The starting design is a 72-residue minibinder set against 6,7-dimethyl-8-ribityllumazine synthase. Every structure and binding effect described here is computed, and none is measured.

Target sequence: MSRYAIVAGTFYRGLADSLIASARQVFEEVGGEVEVFEVPGAFELPLAARFCADSGRYDGIACLGAVIRGETTHYDYVCGESARGIMDVQLATGVPCGFGVLTVESMAQAEARASGGKRASGAHAAEAVLALLAVRGQVGA

Starting binder: SNNVVRVTMPRDRSLVNRVMDRLFELVRENGLGVEAMAGLAQGDTFTLYIIFAEDSPRDVLRQLKADLEAVQ

Co-folded model of the target and the binder:
């Protein structure tokens, strides 16, 4: 039984719930067990993902959150640093981490992208993790 | 899928950072929407997997992939 972590920034609670639900659905559809860990926002995602990766308990991690330009001071900095931090976790640990942080201009855009089932950003983050695990399986890891 | 770009490169932190910088530049220049991305470090290689908005122009994504592969 594969195990997956979801690490979600909950600054925007409704968006976080939607992102979590869609990512969970993708992992559970392939028979995976899911644990959810909540942090305040996108800036906290890399360290939380690192804790999950270092634990050895998870085959993959989906990192979820939202950054909305009109509401976030230093929008470009938060988006870039969270993405780089999450890539550093993958480079350091070899555990695939999906980056599903909504980086949008408005709440309406965020809501549209957080919803929609399998087309939602949370689902895409989980899909990216699964796609990379399939690649690893092909090379015998 | 036509909206997915996959790039494999040497497992080198400096190179990965330069590829990420180039990606963000190309996303801004072309007005692209990134839905999700992930990476996998395995042995001496790193694979970047990027899911773009479903309506992203295919020729733009094809050129973006080539541009990312050209980063040194």
């Amino acid at each position: 039984m594969s195990r997956y972590a979801i690490v979600a920034g909950t600054f925007y609670r409704g968006l976080a719930d939607s992102l979590i639900a869609s990512a969970r659905q993708v992992f559970e559809e392939v028979g995976g067990e899911v644990e959810v860990f909540e942090v305040p926002g996108a800036f906290e995602l890399p360290l939380a993902a690192r804790f999950c990766a270092d634990s050895g308990r998870y085959d993959g991690i989906a990192c979820l959150g939202a950054v909305i330009r009109g509401e976030t001071t230093h929008y470009d900095y938060v988006c870039g640093e969270s993405a780089r931090g999450i890539m550093d976790v993958q480079l350091a640990t070899g555990v695939p981490c999906g980056f599903g942080v909504l980086t949008v201009e408005s709440m309406a855009q965020a809501e549209a992208r957080a919803s929609g089932g399998k087309r939602a950003s949370g689902a895409h983050a989980a899909e990216a993790v699964l796609a990379l695990l399939a690649v690893r399986g092909q090379v015998g890891a | 899928s036509n909206n997915v770009v996959r790039v494999t490169m040497p497992r080198d932190r400096s190179l990965v950072n330069r590829v990420m910088d180039r990606l963000f530049e190309l996303v801004r220049e072309n007005g692209l929407g990134v839905e999700a991305m992930a990476g996998l470090a395995q042995g001496d290689t790193f694979t970047l997997y990027i899911i773009f908005a479903e309506d992203s122009p295919r020729d733009v994504l094809r050129q973006l992939k080539a541009d990312l592969e050209a980063v040194q």

The binder's second strand runs through the middle of the interface, pairing its backbone with target F99 and reaching from target R113 to R136. On one side, the binder's first helix meets the target helix carrying M87, D88 and L91. On the other, its third strand rests against the target helix carrying H124, A128 and L132. Each variant is built from the incumbent, the best design so far, and compared with it.

## R11K

Q: Binder R11 sits in a loop and hydrogen-bonds to the backbone of target L91. Is R11K likely to make the binder stickier?

A: No, predicted binding is about the same, and the starting design stays. Lysine only grazes target L91, but another long, flexible, positive side chain seems an adequate substitute.

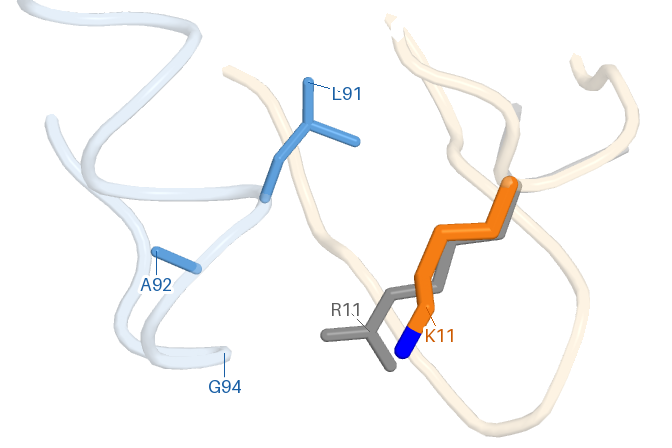
R11K beside target L91, A92 and G94, with the old side chain gray, the new one orange and target residues blue. The close-ups each come from a single predicted structure, whose polar contacts are dashed; the text goes by what most predictions agree on, which may be fewer bonds.

## M37Y

Q: Binder M37, on the second strand, touches target M87 and F99 and shares a backbone hydrogen bond with the latter. Is M37Y predicted to bind more tightly?

A: Yes, modelled binding is far tighter, making this the incumbent. Tyrosine keeps those contacts, while binder V16 and F46 settle against target M87, and binder R11 against target L91. The ring may fill this hydrophobic patch better and help seat its neighbours.

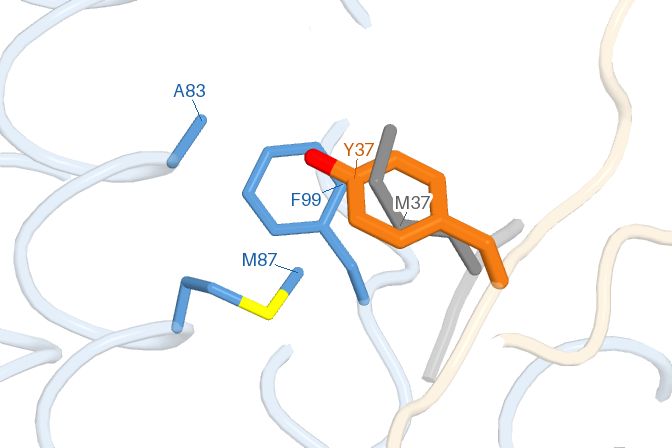
M37Y with target A83, M87 and F99.

## R11W

Q: Binder R11 now lies against target L91 as well as bonding to its backbone. Would R11W be expected to mature affinity?

A: No, predicted affinity erodes sharply, and the binder has no reliable placement. A bulky, rigid indole may be unable to follow arginine's path, and it also removes the charge.

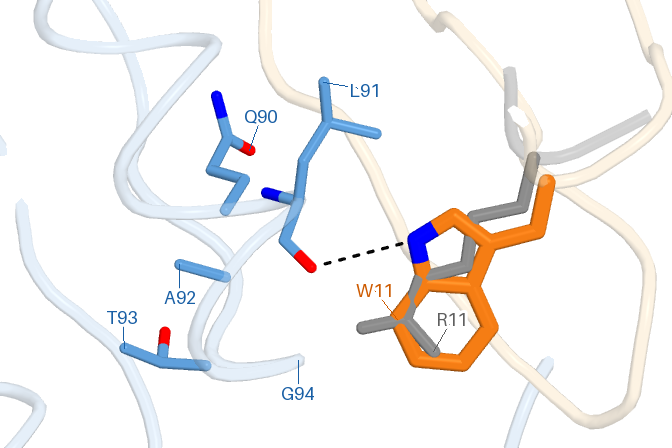
R11W beside target residues Q90 through G94.

## R11G

Q: R11G removes the loop side chain that reaches target L91. Worth it?

A: Probably not; binding is predicted to fall steeply. Glycine hardly meets target L91, and binder V16 loses touch with target M87. Given that lysine is tolerated, length, positive charge or both seem to matter.

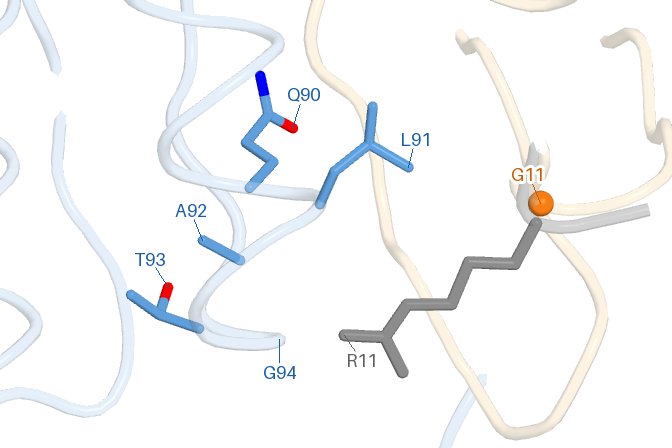
R11G beside target residues Q90 through G94.

## A36H

Q: Binder A36, on the second strand, tucks its methyl group against target H124 and A125. Is A36H likely to be stickier?

A: No, it is predicted to be much less sticky. No convincing bound arrangement emerges, plausibly because an imidazole ring needs more room than the target helix leaves.

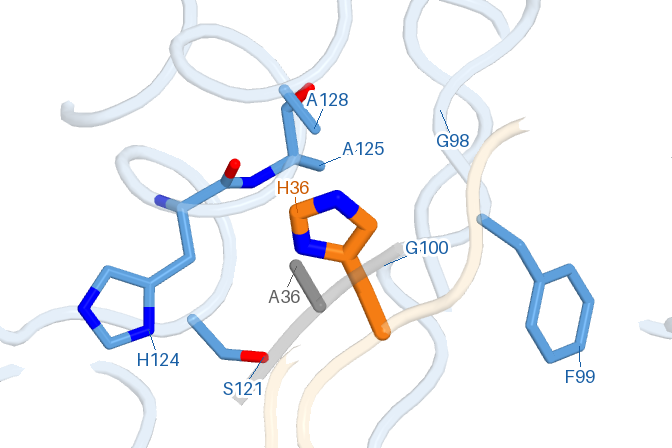
A36H among target G98, F99, H124 and A125.

## Y37F

Q: Binder Y37 contacts target M87 and F99 and pairs with the latter's backbone. Does Y37F, which drops the hydroxyl, bind more tightly in the prediction?

A: No, computed binding is weaker, so tyrosine stays. Phenylalanine makes the same contacts. The hydroxyl appears to contribute, but the contacts do not show how.

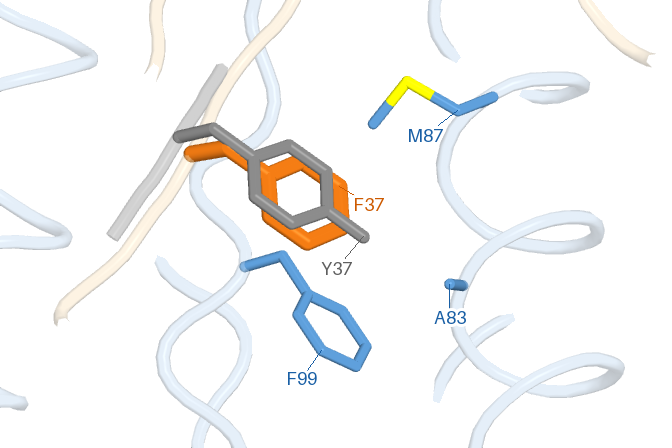
Y37F with target A83, M87 and F99.

## I51L

Q: Binder I51, on the third strand, rests on target H124 and A128. Would I51L count as affinity-maturing in the model?

A: No, predicted affinity drops heavily and the binder's position becomes uncertain. Leucine is the same size as isoleucine but branches farther from the backbone. Shape may matter here, as may isoleucine's stronger preference for strands.

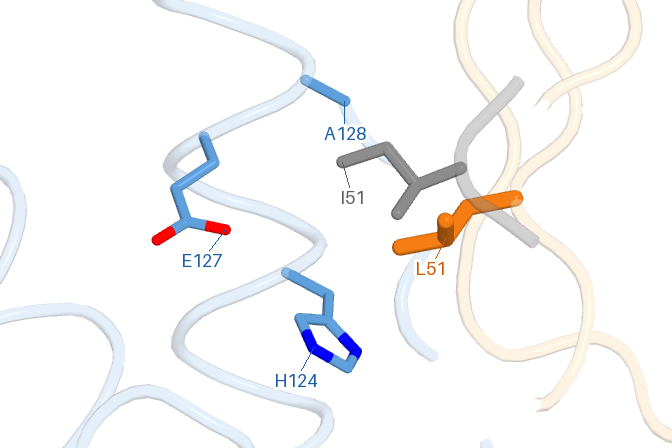
I51L against target H124, E127 and A128.

## A36V

Q: A36V adds two methyl groups where the binder's alanine meets target H124 and A125. Worth making?

A: Probably not; a large loss of binding is predicted. Valine keeps both contacts and adds target G98, while binder M20 reaches target A83 and binder F24 reaches target G80 and A83. But binder V16 and Y37 leave target M87, and binder A38 leaves target A128. Even modest extra bulk seems to shift the binder off its seat.

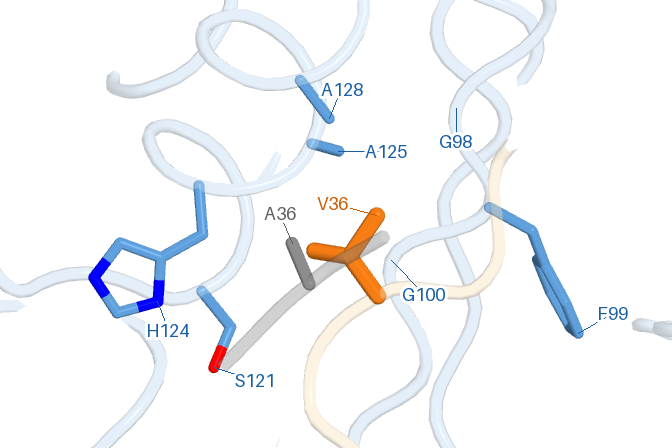
A36V among target G98, H124, A125 and A128.

## G39S

Q: Binder G39, on the second strand, hydrogen-bonds through its backbone to target Q90. Is G39S likely to add stickiness?

A: No, predicted binding is far weaker, with no dependable docking. There may be no space for a side chain, or the strand may need a backbone shape that glycine adopts more easily.

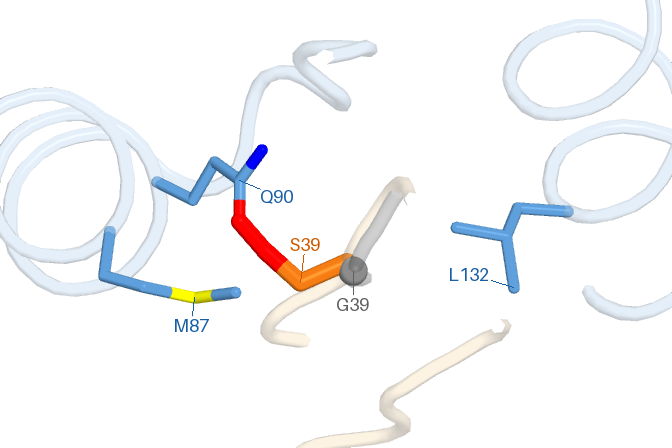
G39S near target M87, Q90 and L132.

## A36E

Q: A36E puts an acid where binder A36 touches target H124 and A125. Is this variant expected to bind more tightly than the incumbent?

A: No, modelled binding is much weaker and the complex is poorly defined. Burying a charge is costly, but since histidine and valine also fare badly, size is the simplest shared explanation.

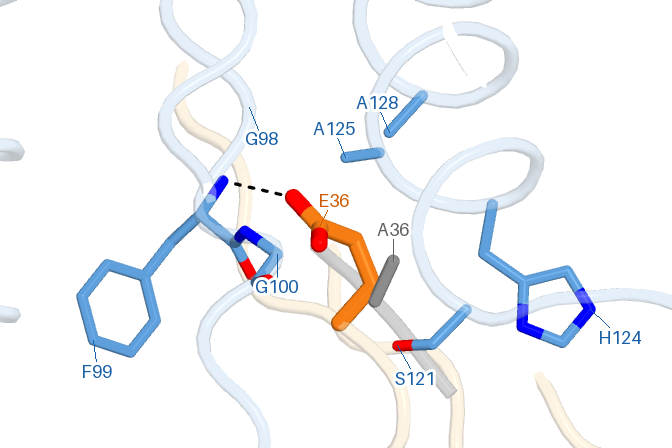
A36E among target F99, S121, H124 and A125.

## L40R

Q: Binder L40, on the second strand, nestles among target P96, L132 and R136. Would L40R be predicted to mature affinity?

A: No, computed affinity erodes. Arginine still touches target P96 and L132 and hydrogen-bonds to the latter's backbone, and binder G39 gains a backbone bond with target C97. However, binder positions 40 and 42 both lose target R136, binder V16 loses target M87, and binder I51 loses target A128. Repulsion between the arginines and looser packing may outweigh the new bonds.

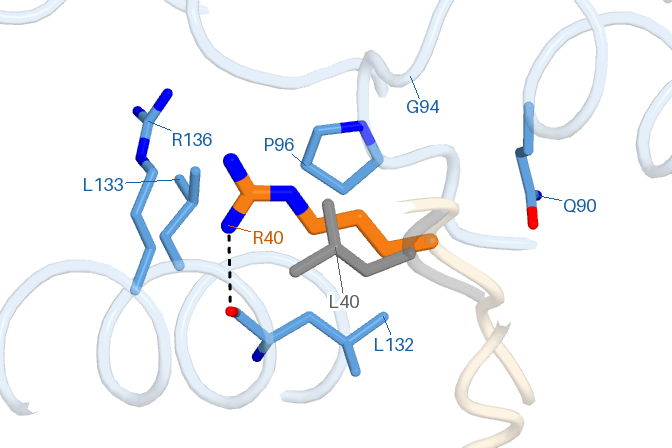
L40R with target P96, L132 and R136.

## R11Y

Q: R11Y trades the binder arginine that touches and hydrogen-bonds to target L91 for a ring with a hydroxyl. Worth the trade?

A: Probably not; binding is predicted to fall a long way, and the binder cannot be placed with confidence. As with tryptophan, a neutral ring seems a poor stand-in for a flexible cation.

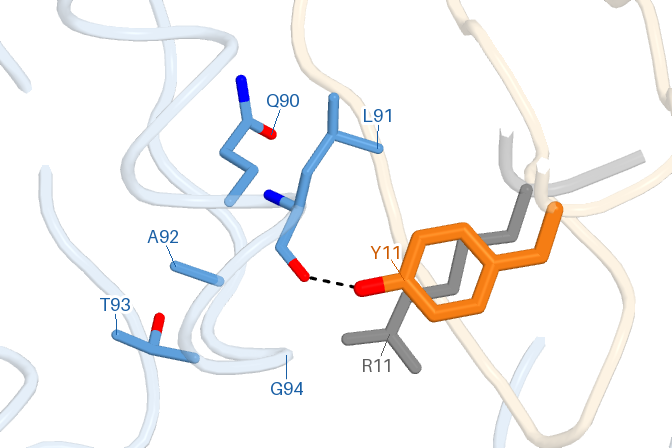
R11Y beside target residues Q90 through G94.

## G33Q

Q: Binder G33, in the loop before the second strand, has no lasting contact with the target. Is G33Q likely to make the binder stickier?

A: Yes, it is predicted to be stickier, and G33Q joins M37Y in the incumbent. Glutamine lies against target R113, which at the outset already engages binder V34 and E35. The new side chain probably extends that edge of the interface.

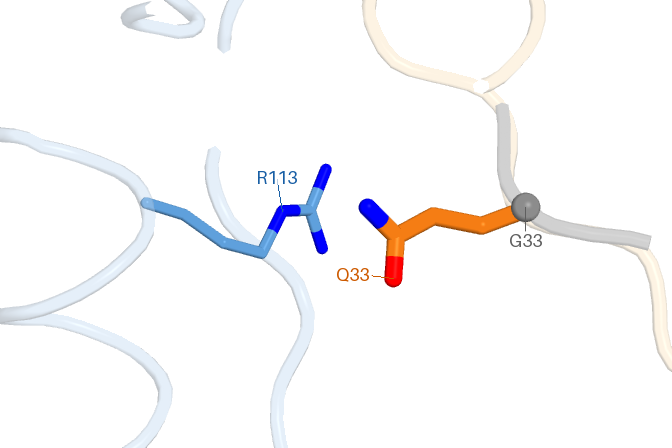
G33Q next to target R113.

## F24E

Q: Binder F24, on the first helix, touches target A83 in the starting design but has no consistent partner in the incumbent. Does F24E tighten predicted binding?

A: No, predicted binding is essentially unchanged, so phenylalanine stays. Glutamate finds no regular partner either, which probably explains why such a big chemical change matters so little.

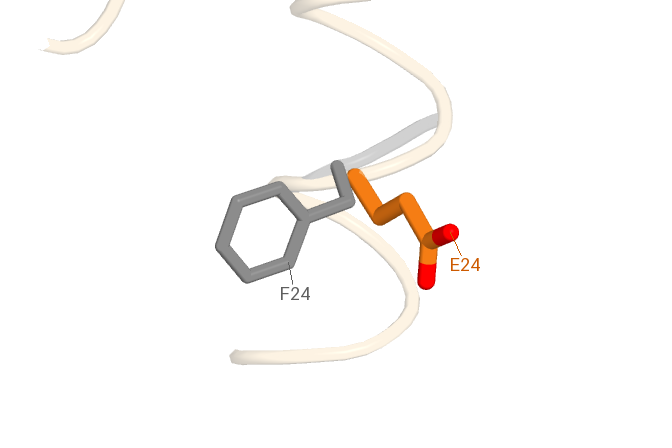
F24E, with no target residue near enough to be drawn.

## G39S with Q33 in place

Q: Binder G39 still offers its backbone to target Q90. Would G39S be expected to mature affinity in this incumbent?

A: No, predicted affinity again drops sharply, without a trustworthy bound structure. The added loop contact apparently does not relieve the need for glycine.

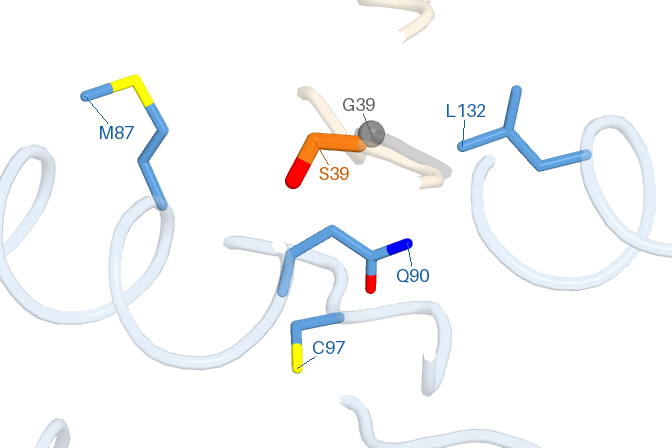
G39S near target M87, Q90, C97 and L132.

## R11Y with Q33 in place

Q: Binder R11 still leans on target L91 and bonds to its backbone. Is R11Y worth it here?

A: Probably not; a steep fall in binding is predicted. This time tyrosine reproduces both contacts, and binder Y37 and Q42 gain hydrogen bonds to the backbones of target A83 and R136, respectively. Binder A41 loses target L91, and binder I51 loses target A128. These shifts do not readily explain so large a drop; the missing charge may contribute.

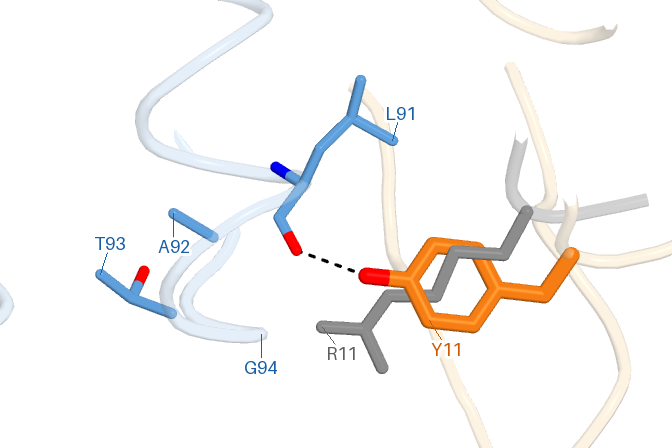
R11Y beside target residues L91 through G94.

## L48W

Q: Binder L48, on the third strand, only brushes target M87. Is L48W likely to be stickier?

A: Yes, predicted binding improves, and the edit is kept. Tryptophan presses against target M87, binder M20 gains target A83, and binder A38 gains target V129. In exchange, binder Y37 gives up target M87 and binder A41 gives up target L91. The larger side chain probably spans a gap that leucine leaves open.

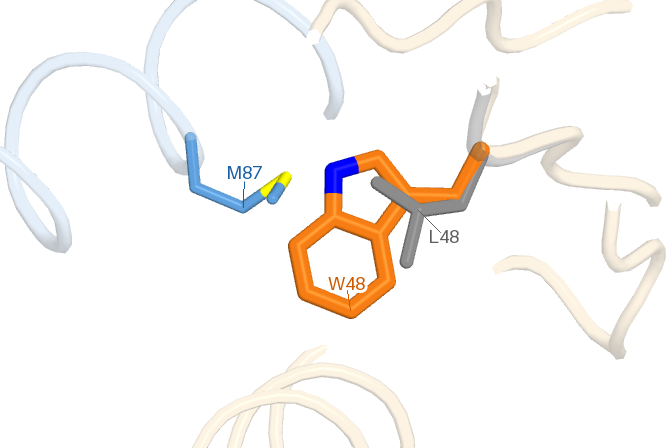
L48W next to target M87.

## What this target wants

The best design is M37Y+G33Q+L48W, predicted to bind far better than the start, with a confidently modelled interface.

Final binder: SNNVVRVTMPRDRSLVNRVMDRLFELVRENGLQVEAYAGLAQGDTFTWYIIFAEDSPRDVLRQLKADLEAVQ

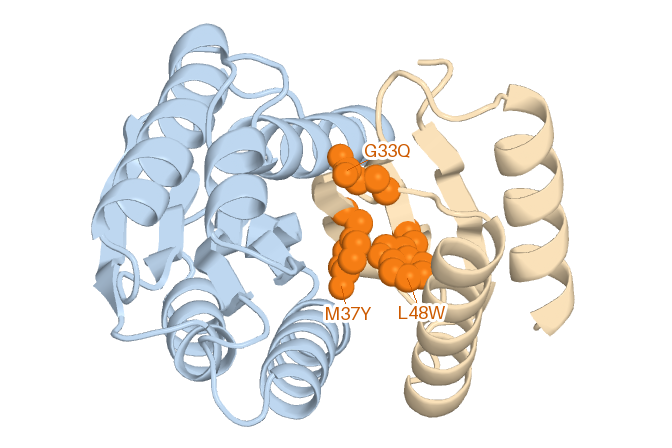
The final complex, with the target pale blue, the binder pale orange and the side chains of M37Y+G33Q+L48W as orange spheres.

The predictions favor a binder strand lying close against the target, its backbone bonded to target F99 and Q90. That fit calls for alanine at binder position 36 and glycine at 39, while 37 does better with tyrosine than with methionine or phenylalanine.

Around the strand, they favor well-shaped hydrophobic side chains: binder W48 on target M87, binder L40 among target P96, L132 and R136, and binder I51 on target H124 and A128. At the edges, they favor glutamine at binder position 33 to meet target R113, and a long, positive side chain at binder position 11 near target L91. Binder position 24 appears to matter little.

The edits to avoid, by these predictions, are added bulk at binder positions 36 or 39, glycine or aromatic rings at 11, arginine at 40 and leucine at 51. Extra hydrogen bonds alone are a poor guide, since a variant can gain them and still lose predicted affinity.